The target is a HIRAN domain-containing protein from Sphingobacteriaceae.

Target sequence: MGGGGGKKYSRVHKPYTSPLREEPQVKTGSLFNEDDDCAKINFIDILQNVNSQEISSIHIGEILRVILSNSNRGTTVTVVNNEGNICGYLISPEAIKLIECLQKKVQYCAKVLRILDRTITVQIFKRN

Starting minibinder: GLEREMREQFERAEDAEELHDAMVEFLNRLVREYRAARARGGEESRRRRRRIERLLRRFKRRYRARLRELQQ

Structure prediction before any mutation:
Amino acid sequence: MGGGGGKKYSRVHKPYTSPLREEPQVKTGSLFNEDDDCAKINFIDILQNVNSQEISSIHIGEILRVILSNSNRGTTVTVVNNEGNICGYLISPEAIKLIECLQKKVQYCAKVLRILDRTITVQIFKRN
Amino acid sequence: GLEREMREQFERAEDAEELHDAMVEFLNRLVREYRAARARGGEESRRRRRRIERLLRRFKRRYRARLRELQQ
């Protein structure tokens, strides 16, 4: 409870050293409404195969949508803007779990954190 | 194995579309293997899943490097 501020600084991930938990065999999300593994998905990644035309329309802080795209070759995790235009793809180990949750109709956001030299870095997290 | 097969497909790709298709195929094969490993459980399951994660990280780096070459 550092400082007694009213903020729930992170029952989320970073101070995983949950101050009240001393039993490591249980998940530390002691404040779990998050027994759902899909709610725990929160990671930073670089968009792949970004369309250079879309870069000019994307801004830091913008919230993009995360969807599944299907083709004859398989399923991908695709990041789209509000108009439905593809901004890029997520190809990472975390996306493996994300595919499963998207198939369960869980919704996710991709918040644009950084744009540098046509590289777009996003944070992926569950949308409420 | 799978890593050699992936490298050969990436090298054979003549444009970005072919490369993207190859990456999608391999991603979906890795997803299937990951799910199968997860279903088995135990320490071997965790070891296999970590190996798949490392392989995907290598795939990602190779994919980006190859895409850069094709887009020159």

Every structure and every statement about binding here comes from computation, and none from experiment.

The first candidate, D21H, left computed binding about where it was. Asp21, in the binder's second helix, had rested against the target's Arg73 and formed a salt bridge with it. Histidine kept the contact without the charge pairing, which suggested that the bridge contributed little. The starting design remained the parent sequence.

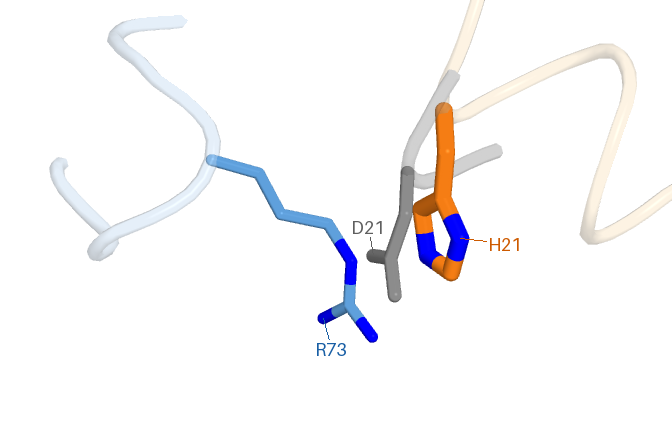
D21H beside the target's Arg73, with the old side chain in gray, the new one in orange and target residues in blue. The close-ups each come from a single predicted structure, whose polar contacts are dashed; a bond that most other predictions lack is treated as absent in the text.

With L27F, computed binding went up sharply. Leu27, also in the second helix, had only grazed the target's Thr75, whereas phenylalanine reached Ile91, Ala95, Ile96 and Ile99. The larger ring probably filled a hydrophobic pocket that leucine had left mostly empty. The gain came despite the loss of the bridge between binder Asp21 and target Arg73, and this candidate became the parent sequence.

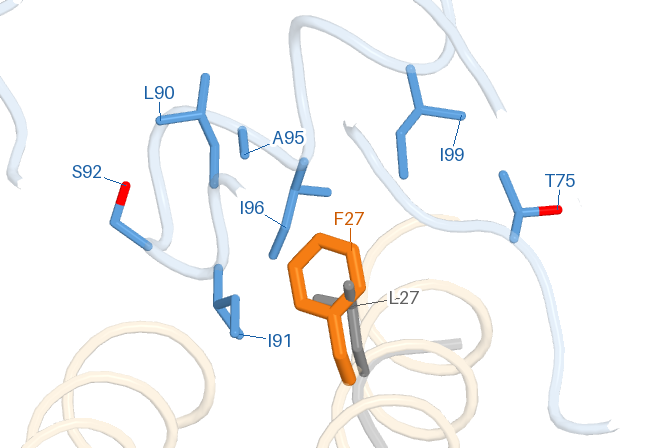
L27F among the target's Thr75, Ile91, Ala95, Ile96 and Ile99.

K60R raised computed binding further. In the binder's third helix, Lys60 had formed a salt bridge with the target's Asp45 and leaned against Gln48. Arginine preserved both interactions and added a hydrogen bond to the backbone of target Ile91. Its longer side chain and broad guanidinium group plausibly let it reach the acid and the backbone at once. The mutation joined L27F in the parent sequence.

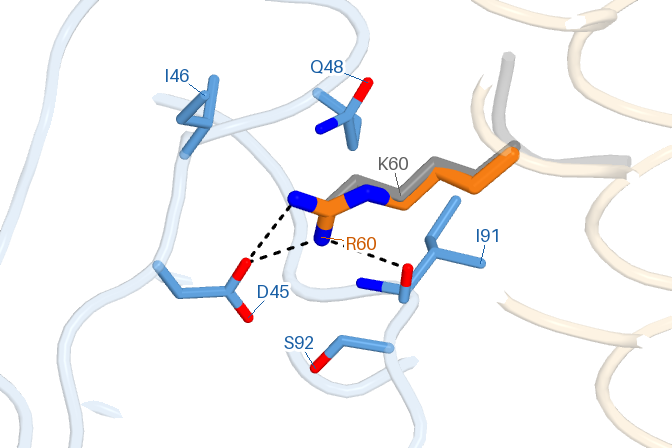
K60R with the target's Asp45, Gln48 and Ile91.

Computed binding fell steeply with L56Y. Leu56, in the third helix, had fitted against the target's Ser92, Pro93 and Ile96. The tyrosine candidate could not be placed reliably on the target, so there were no trustworthy new contacts to compare. A long, rigid ring with a polar tip may have been too much for a snug site, and leucine was retained.

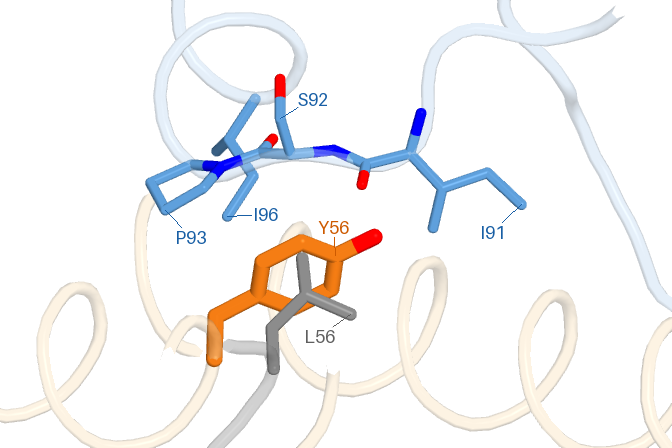
L56Y near the target's Ser92, Pro93 and Ile96.

The charge reversal R38E made no appreciable difference to computed binding. Arg38, in the second helix, had paired with the target's Glu100, and the mutation put a negative charge beside that acid instead. A salt bridge between binder Glu25 and target Arg73 also disappeared. The contacts did not explain this tolerance, although water may have screened the charges. The parent sequence kept arginine.

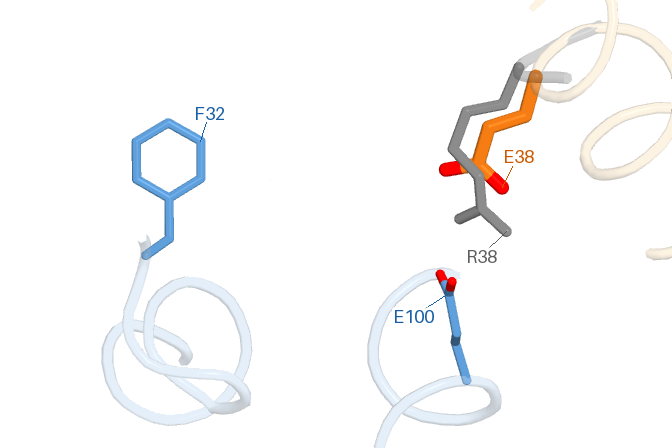
R38E with the target's Phe32 and Glu100.

For R46L, computed binding was essentially unchanged. Neither arginine nor leucine at this position in the third helix made a lasting contact with the target, so the added hydrophobic side chain apparently had nothing to bury itself against. The mutation was not carried forward.

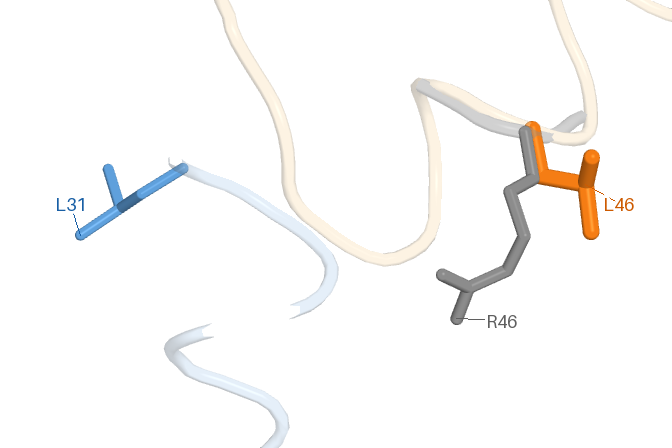
R46L shown with the target's Leu31.

R35M held computed binding level. In the parent sequence, Arg35 of the second helix lay along the target's Glu100, formed a salt bridge with it and hydrogen-bonded to Gln103. Methionine kept only the contact with Glu100, and binder Phe27 lost touch with target Ala95. Those polar bonds seemed dispensable, perhaps because water could satisfy the same groups. The parent sequence stayed as it was.

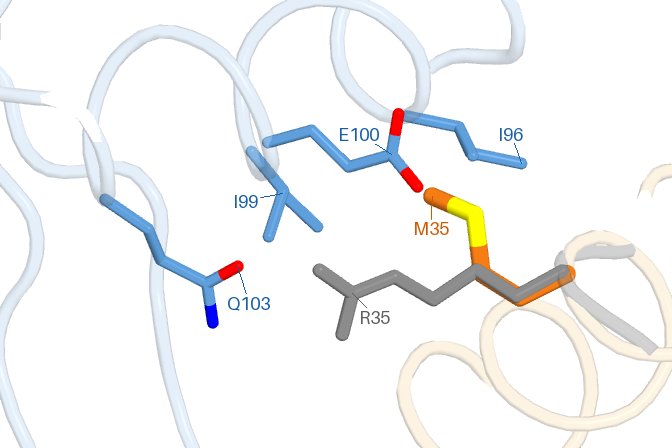
R35M beside the target's Ile96, Ile99, Glu100 and Gln103.

Under E53L, computed binding went down. Glu53, in the third helix, had touched the target's Pro93, and leucine did the same without finding another partner. Elsewhere, binder Arg57 lost its salt bridge to target Glu94, and binder Arg60 lost contact with target Gln48. The mutation may have unsettled this helix while adding no useful packing, and it was set aside.

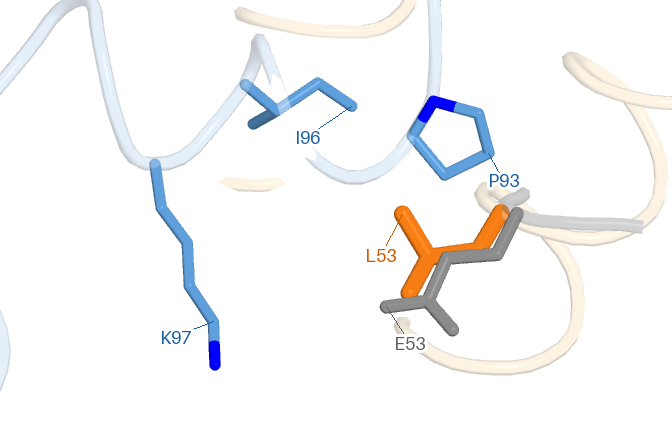
E53L near the target's Pro93, Ile96 and Lys97.

H20F brought a rise in computed binding. His20, in the second helix, had hydrogen-bonded to the target's Asn49 and rested against both Asn49 and Tyr89. Phenylalanine gave up the hydrogen bond, kept both neighbors and extended to Ile91. Better nonpolar coverage of Tyr89 and Ile91 probably outweighed that loss, along with the lost contacts of binder Val24 with target Gly74 and binder Phe27 with target Ala95. The parent sequence now carried H20F+L27F+K60R.

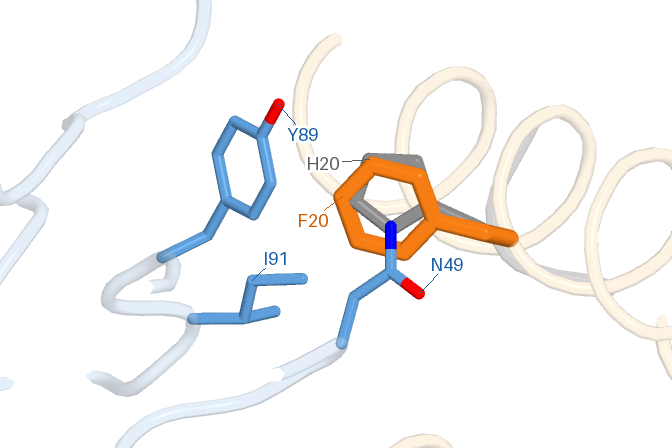
H20F with the target's Asn49, Tyr89 and Ile91.

Computed binding hardly moved with Y34W. Tyr34, in the second helix, had covered the target's Ile96, and tryptophan reached Lys97 as well. Contact with a flexible, charged side chain may have been worth little once the isoleucine was already covered. Tyrosine stayed in the parent sequence.

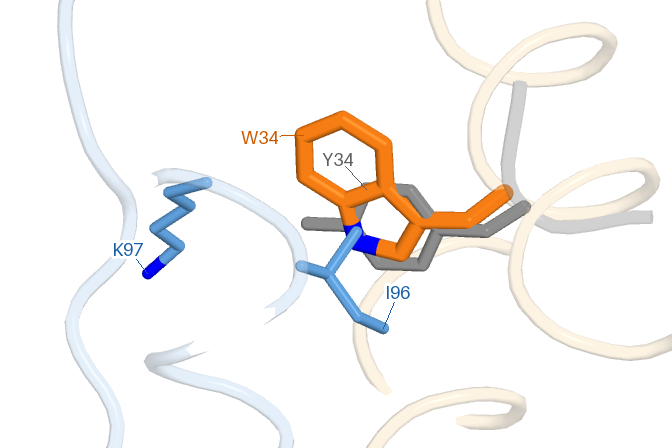
Y34W beside the target's Ile96 and Lys97.

D21G produced no clear shift in computed binding. Binder Asp21 had been resting against the target's Arg73, and glycine replaced that contact with a backbone hydrogen bond to the same residue. Binder Val24 regained target Gly74, and binder Glu25 settled against Arg73. Together with D21H, this suggested that position 21 depended little on its side chain. The mutation was not adopted.

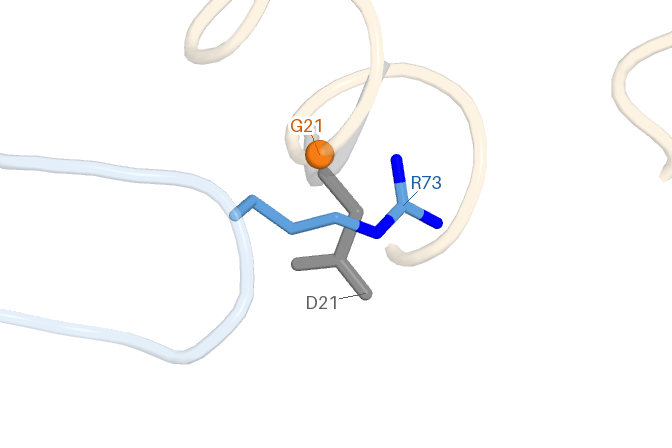
D21G next to the target's Arg73.

F27Y lowered computed binding. The binder's Phe27 had nestled among the target's Ile91, Ile96 and Ile99. Tyrosine kept Ile91 but traded the other isoleucines for Ser92, hydrogen-bonding to its backbone. Binder Asn28 also lost its packing against target Thr75, as did binder Leu56 against Ser92. The hydroxyl seemed to draw the ring away from the hydrophobic pocket at a cost the new bond did not repay, so phenylalanine was kept.

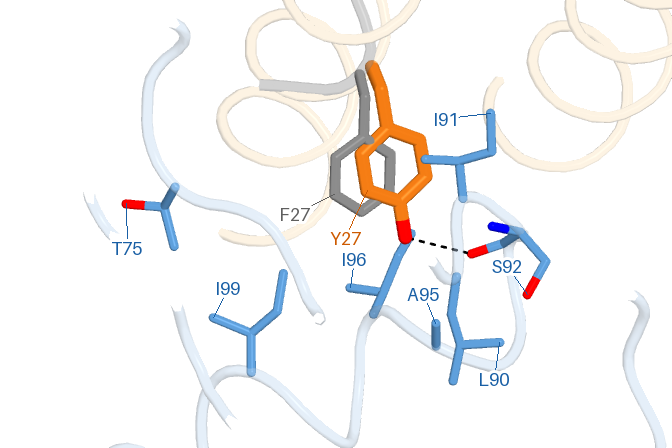
F27Y among the target's Ile91, Ser92, Ile96 and Ile99.

After E25Y, computed binding stayed about the same. Glu25, in the second helix, had only brushed the target's Arg73 in this parent sequence. Tyrosine lay more fully against it, and binder Val24 picked up target Gly74. Aromatic rings can stack well with arginine, but this loop residue again appeared to offer little reward. The parent sequence was unchanged.

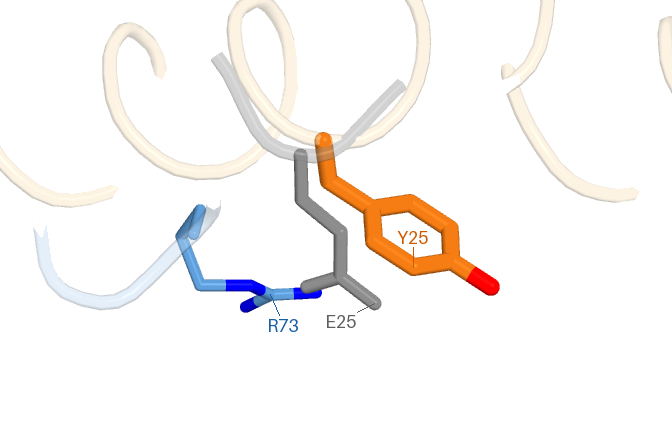
E25Y alongside the target's Arg73.

R60L left computed binding roughly level. The binder's Arg60 had supplied a salt bridge to the target's Asp45, a contact with Gln48 and a hydrogen bond to the Ile91 backbone. Leucine lost the polar bonds but sat against both Gln48 and Ile91. Since arginine had outperformed lysine, engaging Ile91 by either kind of chemistry may have mattered more than positive charge. Arginine remained in the parent sequence.

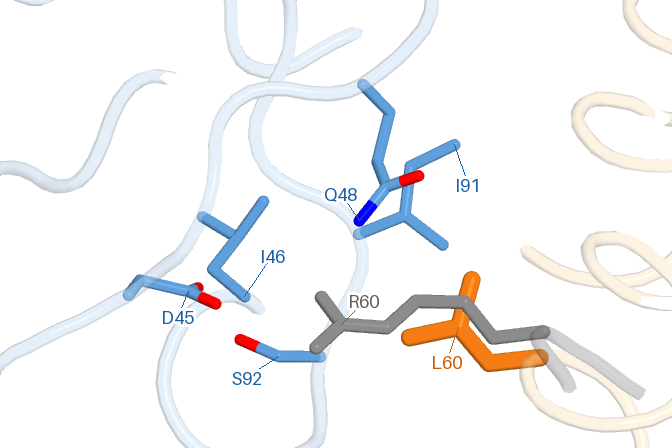
R60L with the target's Asp45, Gln48 and Ile91.

There was no real change in computed binding with R35F. The binder's Arg35 had hydrogen-bonded to the target's Gln103, while phenylalanine instead lay against Ile96, Ile99 and Glu100. A salt bridge also appeared between binder Glu53 and target Lys97. The new contacts brought no evident benefit, possibly because binder Phe27 and Val31 already covered those isoleucines. This candidate did not replace the parent sequence.

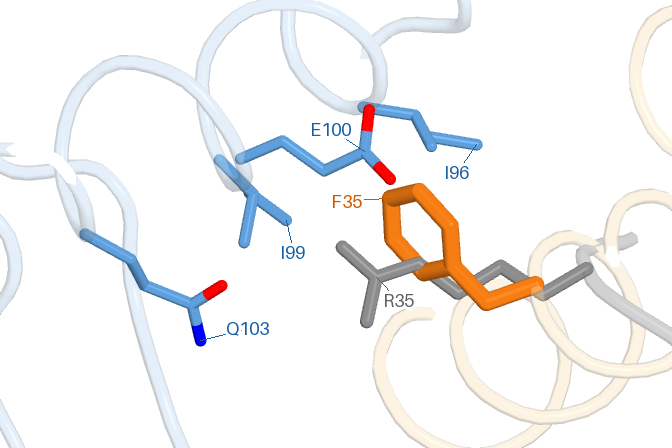
R35F near the target's Ile96, Ile99, Glu100 and Gln103.

With E53F, computed binding held steady. Where binder Glu53 had touched the target's Pro93, phenylalanine spread across Pro93, Ile96 and Lys97. The bridge from binder Arg57 to target Glu94 was lost, as it had been with leucine. The ring's wider contact may have offset that loss in a way leucine could not. Glutamate was retained.

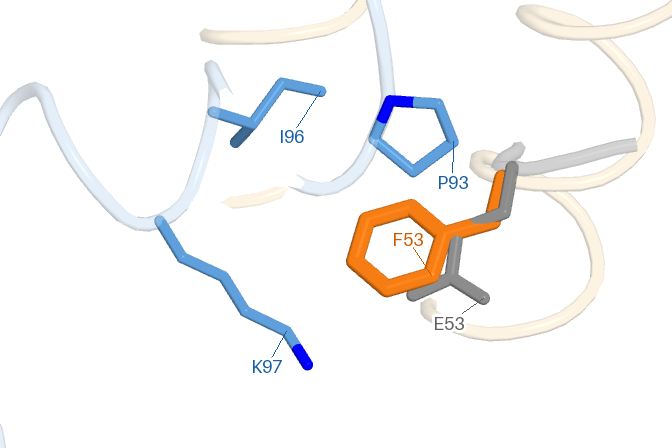
E53F against the target's Pro93, Ile96 and Lys97.

The best design overall was H20F+L27F+K60R, with computed binding far above that of the starting minibinder and a confidently predicted interface.

Final sequence: GLEREMREQFERAEDAEELFDAMVEFFNRLVREYRAARARGGEESRRRRRRIERLLRRFRRRYRARLRELQQ

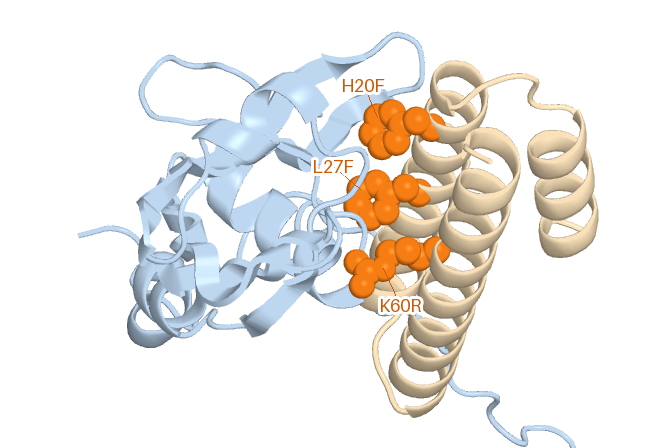
The final complex, with the target in pale blue, the binder in pale orange and the side chains that differ from the start as orange spheres.

The predictions favored a binder that covered the target's hydrophobic surface around Ile91, Ile96 and Ile99. Phenylalanine at binder position 27 gave the largest gain, and phenylalanine at 20 extended the coverage from Tyr89 to Ile91. Leucine suited position 56, against the target's Ser92, Pro93 and Ile96, while position 60 did well with either arginine or leucine reaching Ile91. Binder Met23, Val24 and Val31 completed the nonpolar face, and Asn28 hydrogen-bonded to the backbone of target Thr75, though none of these was varied.

The mutations to avoid, by the same predictions, were tyrosine at binder positions 27 and 56 and leucine at 53. Positions 21, 25, 34, 35, 38 and 46 tolerated the changes tried without gaining from them. Salt bridges to the target's Arg73 and Glu100 appeared optional, and extra bulk raised computed binding most where it filled the hydrophobic pocket with a nonpolar ring.